How does a small protein grip a site that combines an exposed strand edge, a patch of aromatic side chains and a charged pocket? The strand offers backbone hydrogen bonds, the aromatic rings offer nonpolar surface, and the charged groups need partners to make up for any water they lose. This is the problem posed by a YhcH/YjgK/YiaL family protein from Capnocytophaga canimorsus.

The target has this sequence: MIYDAINHWELYFKNPIFREIFNNLKTLDAQTPDGIYFACEQYQIRVMTYQTKEIPTIIESHQKEVDIHVVLAGEERIKLFGRKDVIVTNPYDAEKDCQFYKAVNPPVIDLHLTPKNMAVLFPQDIHQPQFIAETKSQTIKKVVVKVKEFVFGEH

The starting design is a minibinder of 92 residues: RRSRARRGRPPLVIAIFDPDSEVDPGGNGNPDVVAIFHATARGLYLDPPPGDLNSDDWLRPSPAARRLTYDEFVAAARADGVSDALIEALTR

All structures and binding outcomes here come from computational prediction, not from measurement.

In the starting model, the binder's Val13, Ala15 and Phe17 pair through their backbones with the target between Asp34 and Ala39. A binder loop from Asp24 to Asn30 reaches toward the target's Arg46, Glu60 and Lys146. The binder's Trp58 and Leu59 gather around target Ala39, while its second helix lies against target Tyr37 and Phe38. Each candidate is made from the best design so far and compared with it.

What happens when the binder takes N30G and A85S together? Predicted affinity is lower, and the starting design stays. In the binder loop, Asn30 hydrogen-bonds to target Arg46, which glycine hardly reaches. The neighbouring Asn28 and Gly29 also lose their bonds to target Lys146 and Arg46. Position 85, in the second helix, only grazes target Thr27 either way. Glycine may loosen the loop, although the effects of the two replacements cannot be separated.

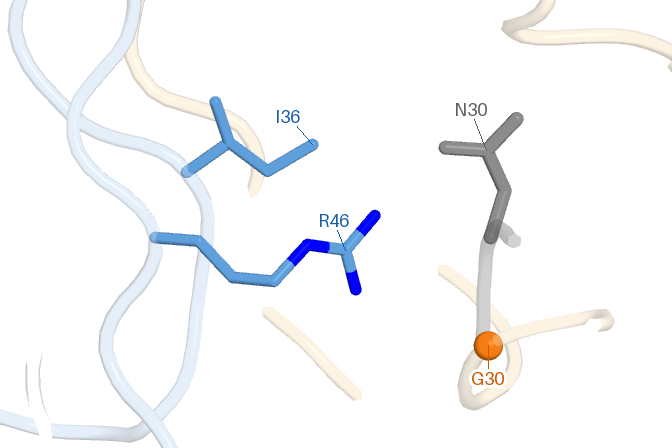
N30G is shown near target Ile36 and Arg46, with the old side chain gray, the new one orange and target residues blue. In every panel, a dashed line is a polar contact in that particular model; the discussion ignores those that don't recur across predictions.

How does G26S, in the same loop, fare? It is predicted to be tolerated, with no advantage, and is not kept. Serine preserves the backbone hydrogen bond to target Lys146, rests against target Glu60 and bonds to target His127. These additions bring no net gain, perhaps because burying a hydroxyl costs about as much as its new bond returns.

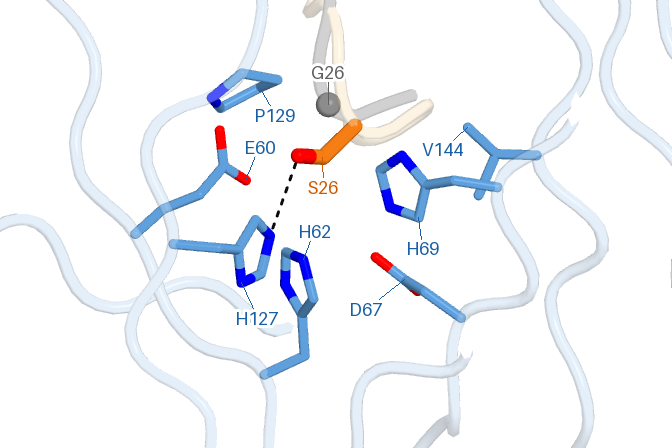
G26S is shown among target residues including Glu60, His62 and His127.

What does A15V do in the pairing strand? Predicted affinity is about the same, so alanine stays. Both residues make the backbone bond to target Ile36, and valine adds side-chain contact with it. The backbone pairing seems to matter more here than a little extra nonpolar surface.

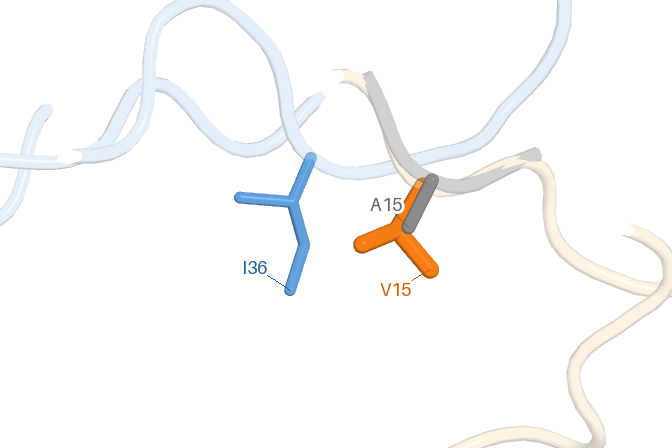
A15V is shown beside target Ile36.

What comes of the aromatic pair L53F and D80Y? The candidate is predicted to bind about as well as the starting design and is set aside. Binder loop position 53 only skims target Ile36 before and after, as position 80 in the first helix does target Pro33. Neither ring finds much to cover, and binder Leu59 slips away from target Cys40.

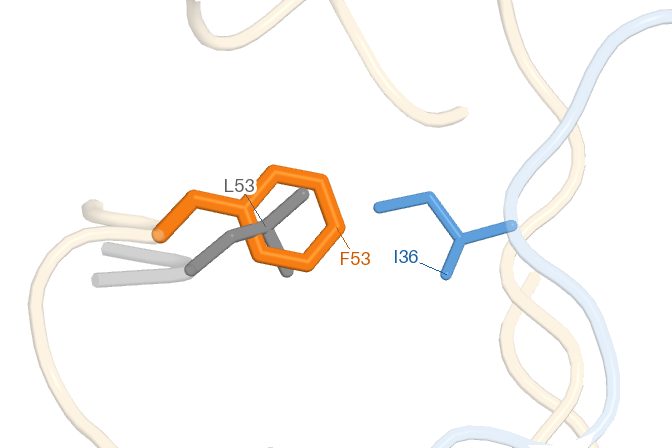
L53F is shown near target Ile36.

What is the effect of L12K, in the binder's first strand? Predicted affinity is higher, and this becomes the best design so far. Leucine has no consistent contact with the target, and lysine only brushes target Phe38, so the contacts do not explain the gain. A charged side chain may simply suit this position at the rim of the interface better than a greasy one.

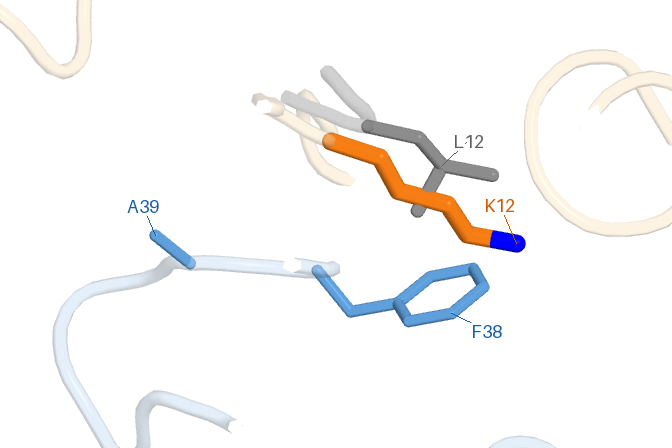
L12K is shown with target Phe38 and Ala39.

With Lys12 in place, how does N54H compare? It leaves predicted affinity essentially unchanged and is not adopted. Binder loop residue Asn54 hydrogen-bonds to target Glu95, whereas histidine bonds to that residue's backbone and lies against both it and Lys96. Elsewhere, binder Asn28 trades target Glu60 for His62 and the Lys96 backbone, and binder Asn30 releases target Arg46. The gains and losses appear to balance.

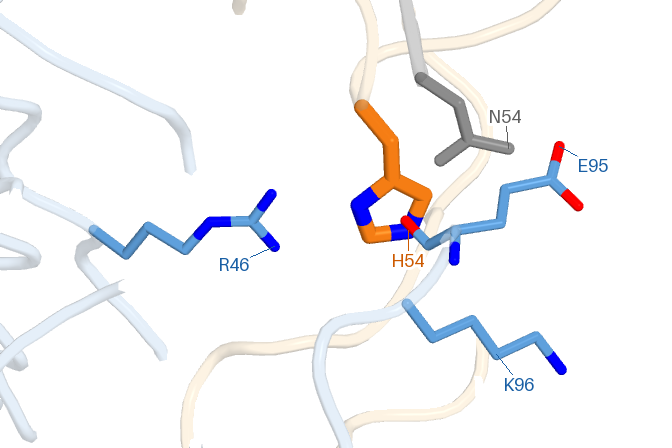
N54H is shown with target Arg46, Glu95 and Lys96.

What follows from combining I14G with L86M? The pair is predicted to be damaging and is dropped. Ile14 in the binder strand leans on target Tyr37, and glycine leaves almost nothing to meet the ring. In the second helix, methionine keeps leucine's contacts with target Tyr37 and Phe38 but gives up Thr27 and Leu28. Binder Phe37 now meets target Tyr37 without rescuing the candidate. Thinner packing or a more flexible strand could be responsible.

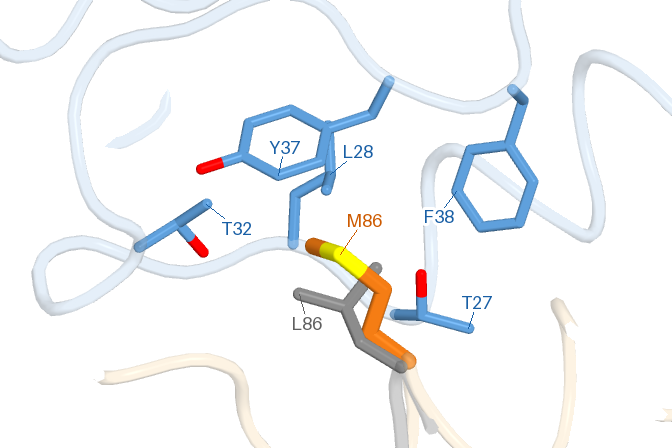
L86M is shown with target Thr27, Leu28, Thr32, Tyr37 and Phe38.

How do the loop replacements D24K and G81I work together? They are predicted to be tolerated, without displacing the best design so far. Lysine removes a negative charge that sits near target Glu60 but finds no lasting partner. Isoleucine settles onto target Pro33, which glycine scarcely touches. Binder Lys12 gains a salt bridge to target Glu20, while the binder's Val23, Pro25 and Asn28 lose contacts with target Met48, Gln130 and Glu60, respectively, which may cancel any benefit.

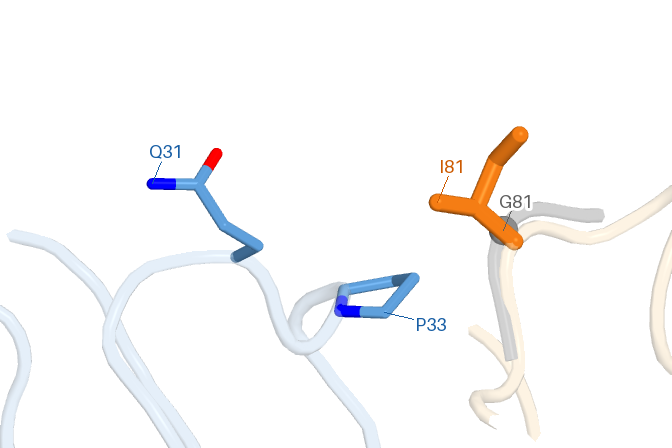
G81I is shown beside target Gln31 and Pro33.

What about N54Y? Predicted affinity holds level, and asparagine remains. Tyrosine exchanges the hydrogen bond to target Glu95 for packing against Glu95 and Lys96. Since histidine also makes little difference, this loop position seems to accept several ways of meeting the target.

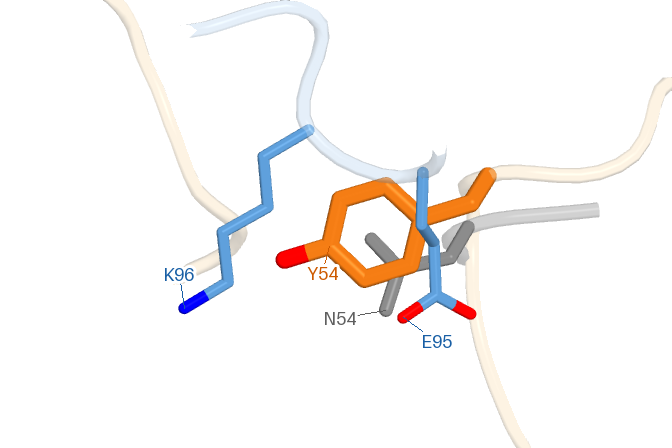
N54Y is shown with target Glu95 and Lys96.

How does the binder loop respond to G27R? There is no appreciable change in predicted affinity, and the replacement is not kept. Glycine lightly touches target Arg46, Met48, Val144 and Lys146, whereas arginine grazes target Ile58 and Glu60 without forming a salt bridge. Binder Val23 and Pro25 each lose some packing. An opposite charge nearby is evidently no guarantee of a useful pairing.

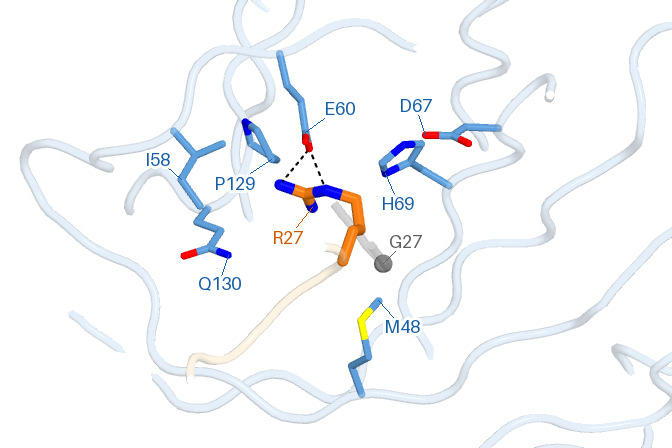
G27R is shown among target residues including Met48, Ile58 and Glu60.

What happens when A15R and L59R both introduce arginine? This candidate has lower predicted affinity and is discarded. Position 15 retains its backbone bond to target Ile36. In the binder loop, however, Leu59 covers target Ala39 and Cys40, while arginine makes only a glancing contact with Cys40. Binder Val13 also loses its backbone bond to target Ala39, and binder Asn30 its bond to target Arg46. Uncovering the nonpolar patch may disturb the strand pairing, though either replacement could contribute.

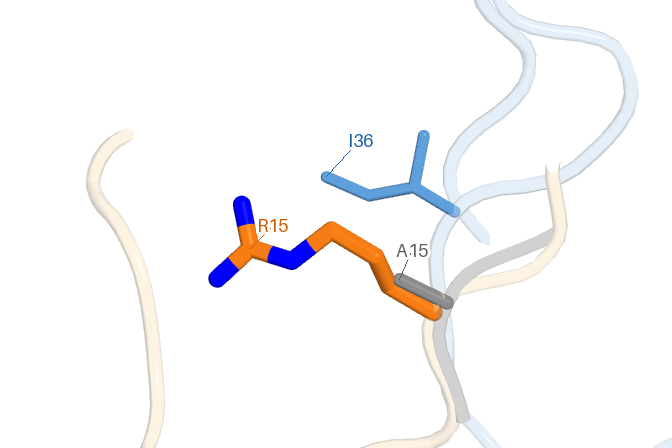
A15R is shown beside target Ile36.

What does exchanging one ring for another with W58Y do? The replacement is predicted to be tolerated but offers no gain, so tryptophan stays. In this binder loop, tryptophan spans target Ile36 and Ala39. Tyrosine keeps the Ala39 contact and hydrogen-bonds to target Gln44, which may make up for its smaller surface.

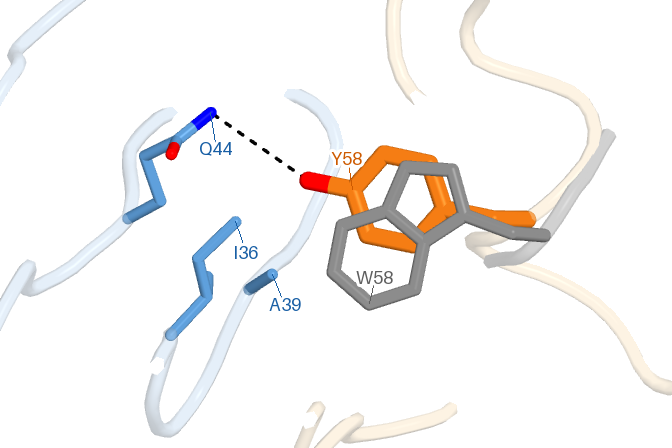
W58Y is shown with target Ile36, Ala39 and Gln44.

What changes when N30Q lengthens the amide side chain in the loop? Predicted affinity stays much the same, and the candidate is passed over. Glutamine loses asparagine's hydrogen bond to target Arg46, while binder Asn28 switches from target Glu60 to His62 and the Lys96 backbone. The Asn30 bond thus looks dispensable, suggesting that its loss alone does not account for the result of N30G with A85S.

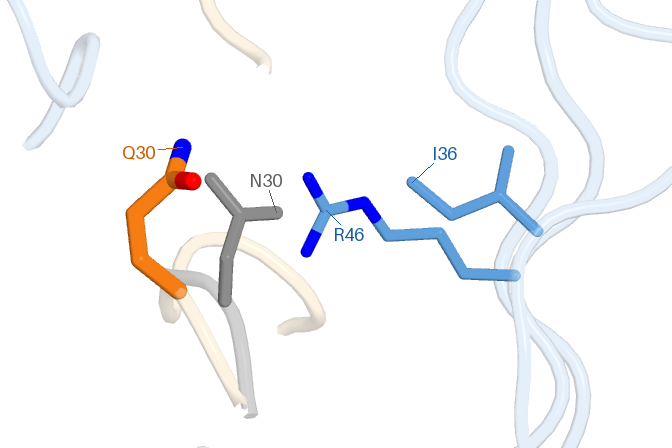
N30Q is shown near target Ile36 and Arg46.

How does the strand take I14V? The predicted effect on affinity is neutral, and isoleucine is retained. Valine is a carbon shorter but still rests on target Tyr37. Unlike glycine, both residues have a branched side chain that favors a strand, which may be all this position requires.

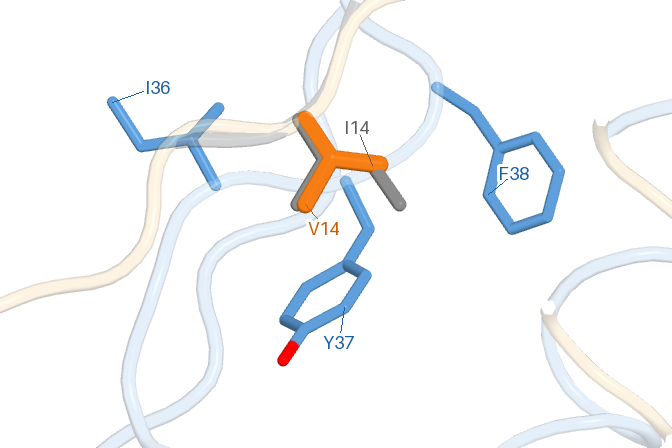
I14V is shown with target Ile36, Tyr37 and Phe38.

Where does W58E lead? It is predicted to be damaging, so it is not carried forward. Glutamate abandons tryptophan's contacts with target Ile36 and Ala39 and makes no stable ones of its own. Binder Leu53 comes to lie against target Ile36, apparently without compensating. Taken with the tyrosine result, this suggests that position 58 needs a broad, uncharged face to cover the patch.

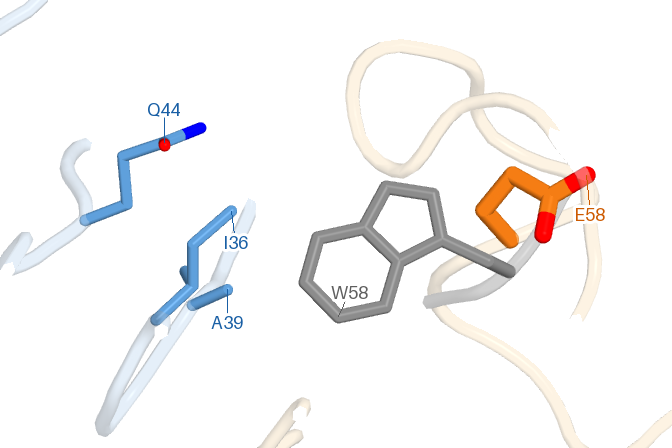
W58E is shown with target Ile36, Ala39 and Gln44.

What do L86Q and A89E do in the second helix? Together they are predicted to be advantageous, and both join Lys12 in the best design so far. Leu86 makes nonpolar contacts with target Thr27, Leu28, Tyr37 and Phe38. Glutamine still lies against the aromatic rings, and its amide hydrogen-bonds to target Thr32 and the backbone of target Thr27. Glu89 touches target Phe38, as alanine does. Elsewhere, binder Lys12 forms a salt bridge with target Glu20, and binder Ala85 closes onto target Thr27. Glutamine plausibly suits this boundary between polar and nonpolar surface, but neither replacement is tested alone.

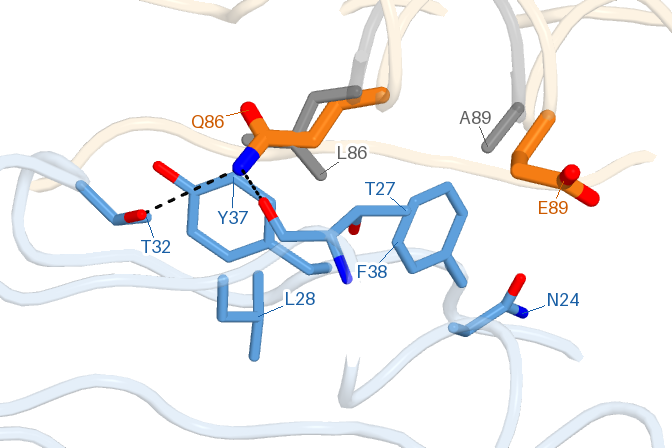
L86Q and A89E are shown among target residues including Thr27, Thr32, Tyr37 and Phe38.

How does that design fare with I16Y and G81K? Predicted affinity is far lower, and both are rejected. Ile16 in the binder strand only skirts target Pro33, Asp34, Gly35 and Tyr37, whereas tyrosine presses on Pro33. Loop position 81 remains at the fringe of that proline. Meanwhile, binder Phe17 loses its backbone pairing with target Asp34, binder Pro25 leaves target Tyr50, and binder Gln86 loses its bond to target Thr27. The larger ring may wedge the partners apart, although the lysine could share the blame.

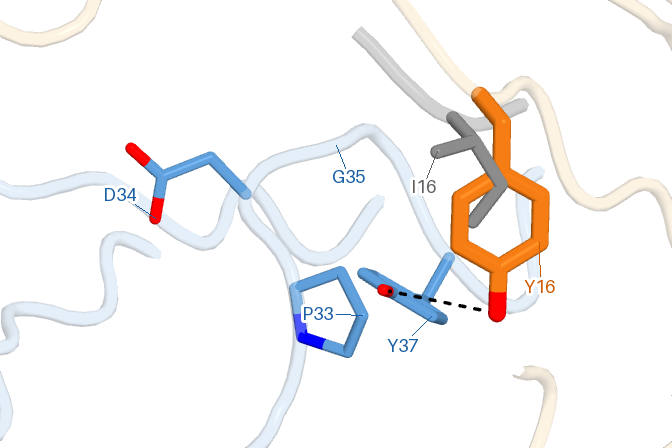
I16Y is shown with target Pro33, Asp34, Gly35 and Tyr37.

What results from L59M with L90V? The pair is predicted to be tolerated, leaving the best design so far unchanged. Methionine in the binder loop covers target Ala39 and Cys40 as leucine does, and valine in the helix maintains the contact with target Phe38. Binder Gln86 loses its bond to target Thr32 at no evident net cost. Nonpolar character seems to count for more than exact shape at these positions.

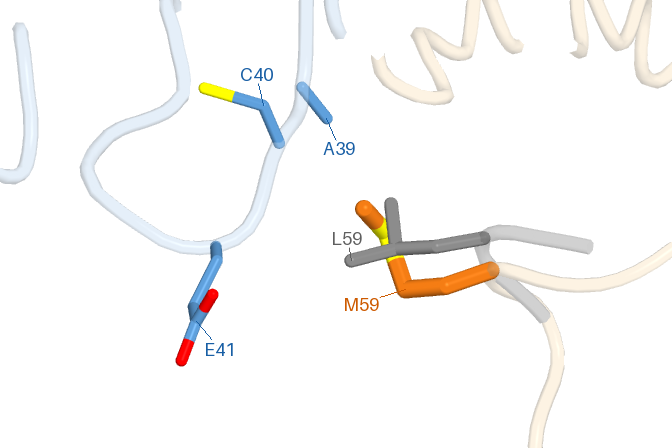
L59M is shown with target Ala39, Cys40 and Glu41.

The best design overall carries L12K, L86Q and A89E. Its predicted affinity is far higher than that of the starting design, and its interface is modelled with confidence.

Its sequence is: RRSRARRGRPPKVIAIFDPDSEVDPGGNGNPDVVAIFHATARGLYLDPPPGDLNSDDWLRPSPAARRLTYDEFVAAARADGVSDAQIEELTR

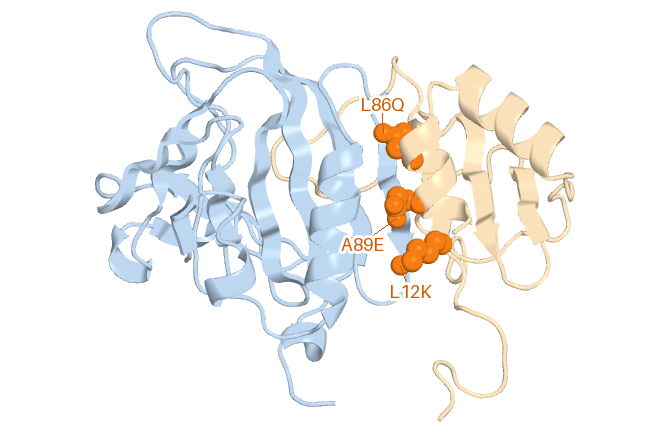
The whole final complex is shown with the target pale blue, the binder pale orange and the side chains that differ from the start as orange spheres.

For this target, the predictions favor a binder strand whose positions 13, 15 and 17 pair with the target backbone from Asp34 to Ala39, supported by nonpolar side chains. A branched residue at binder position 14 suits target Tyr37, an aromatic ring at 58 and leucine or methionine at 59 cover the region around target Ala39, and leucine or valine at 90 meets target Phe38.

At the rim, the predictions favor polar residues: lysine at binder position 12, within reach of target Glu20, and glutamine at 86 together with glutamate at 89, which keep contact with the aromatic patch while the glutamine bonds to target Thr27 and Thr32. The binder loop engages the charged pocket through Asn28, Asn30 and the backbones of Gly26 and Gly29, and none of the replacements tried there raises predicted affinity.

The clearest thing to avoid is an acidic residue in place of the ring at binder position 58. Glycine at 14 or 30, arginine at 59 and a bulky ring at 16 are also suspect, though each appears only alongside another replacement. Added contacts often bring no predicted benefit, and the candidates that break part of the backbone pairing have lower predicted affinity despite them.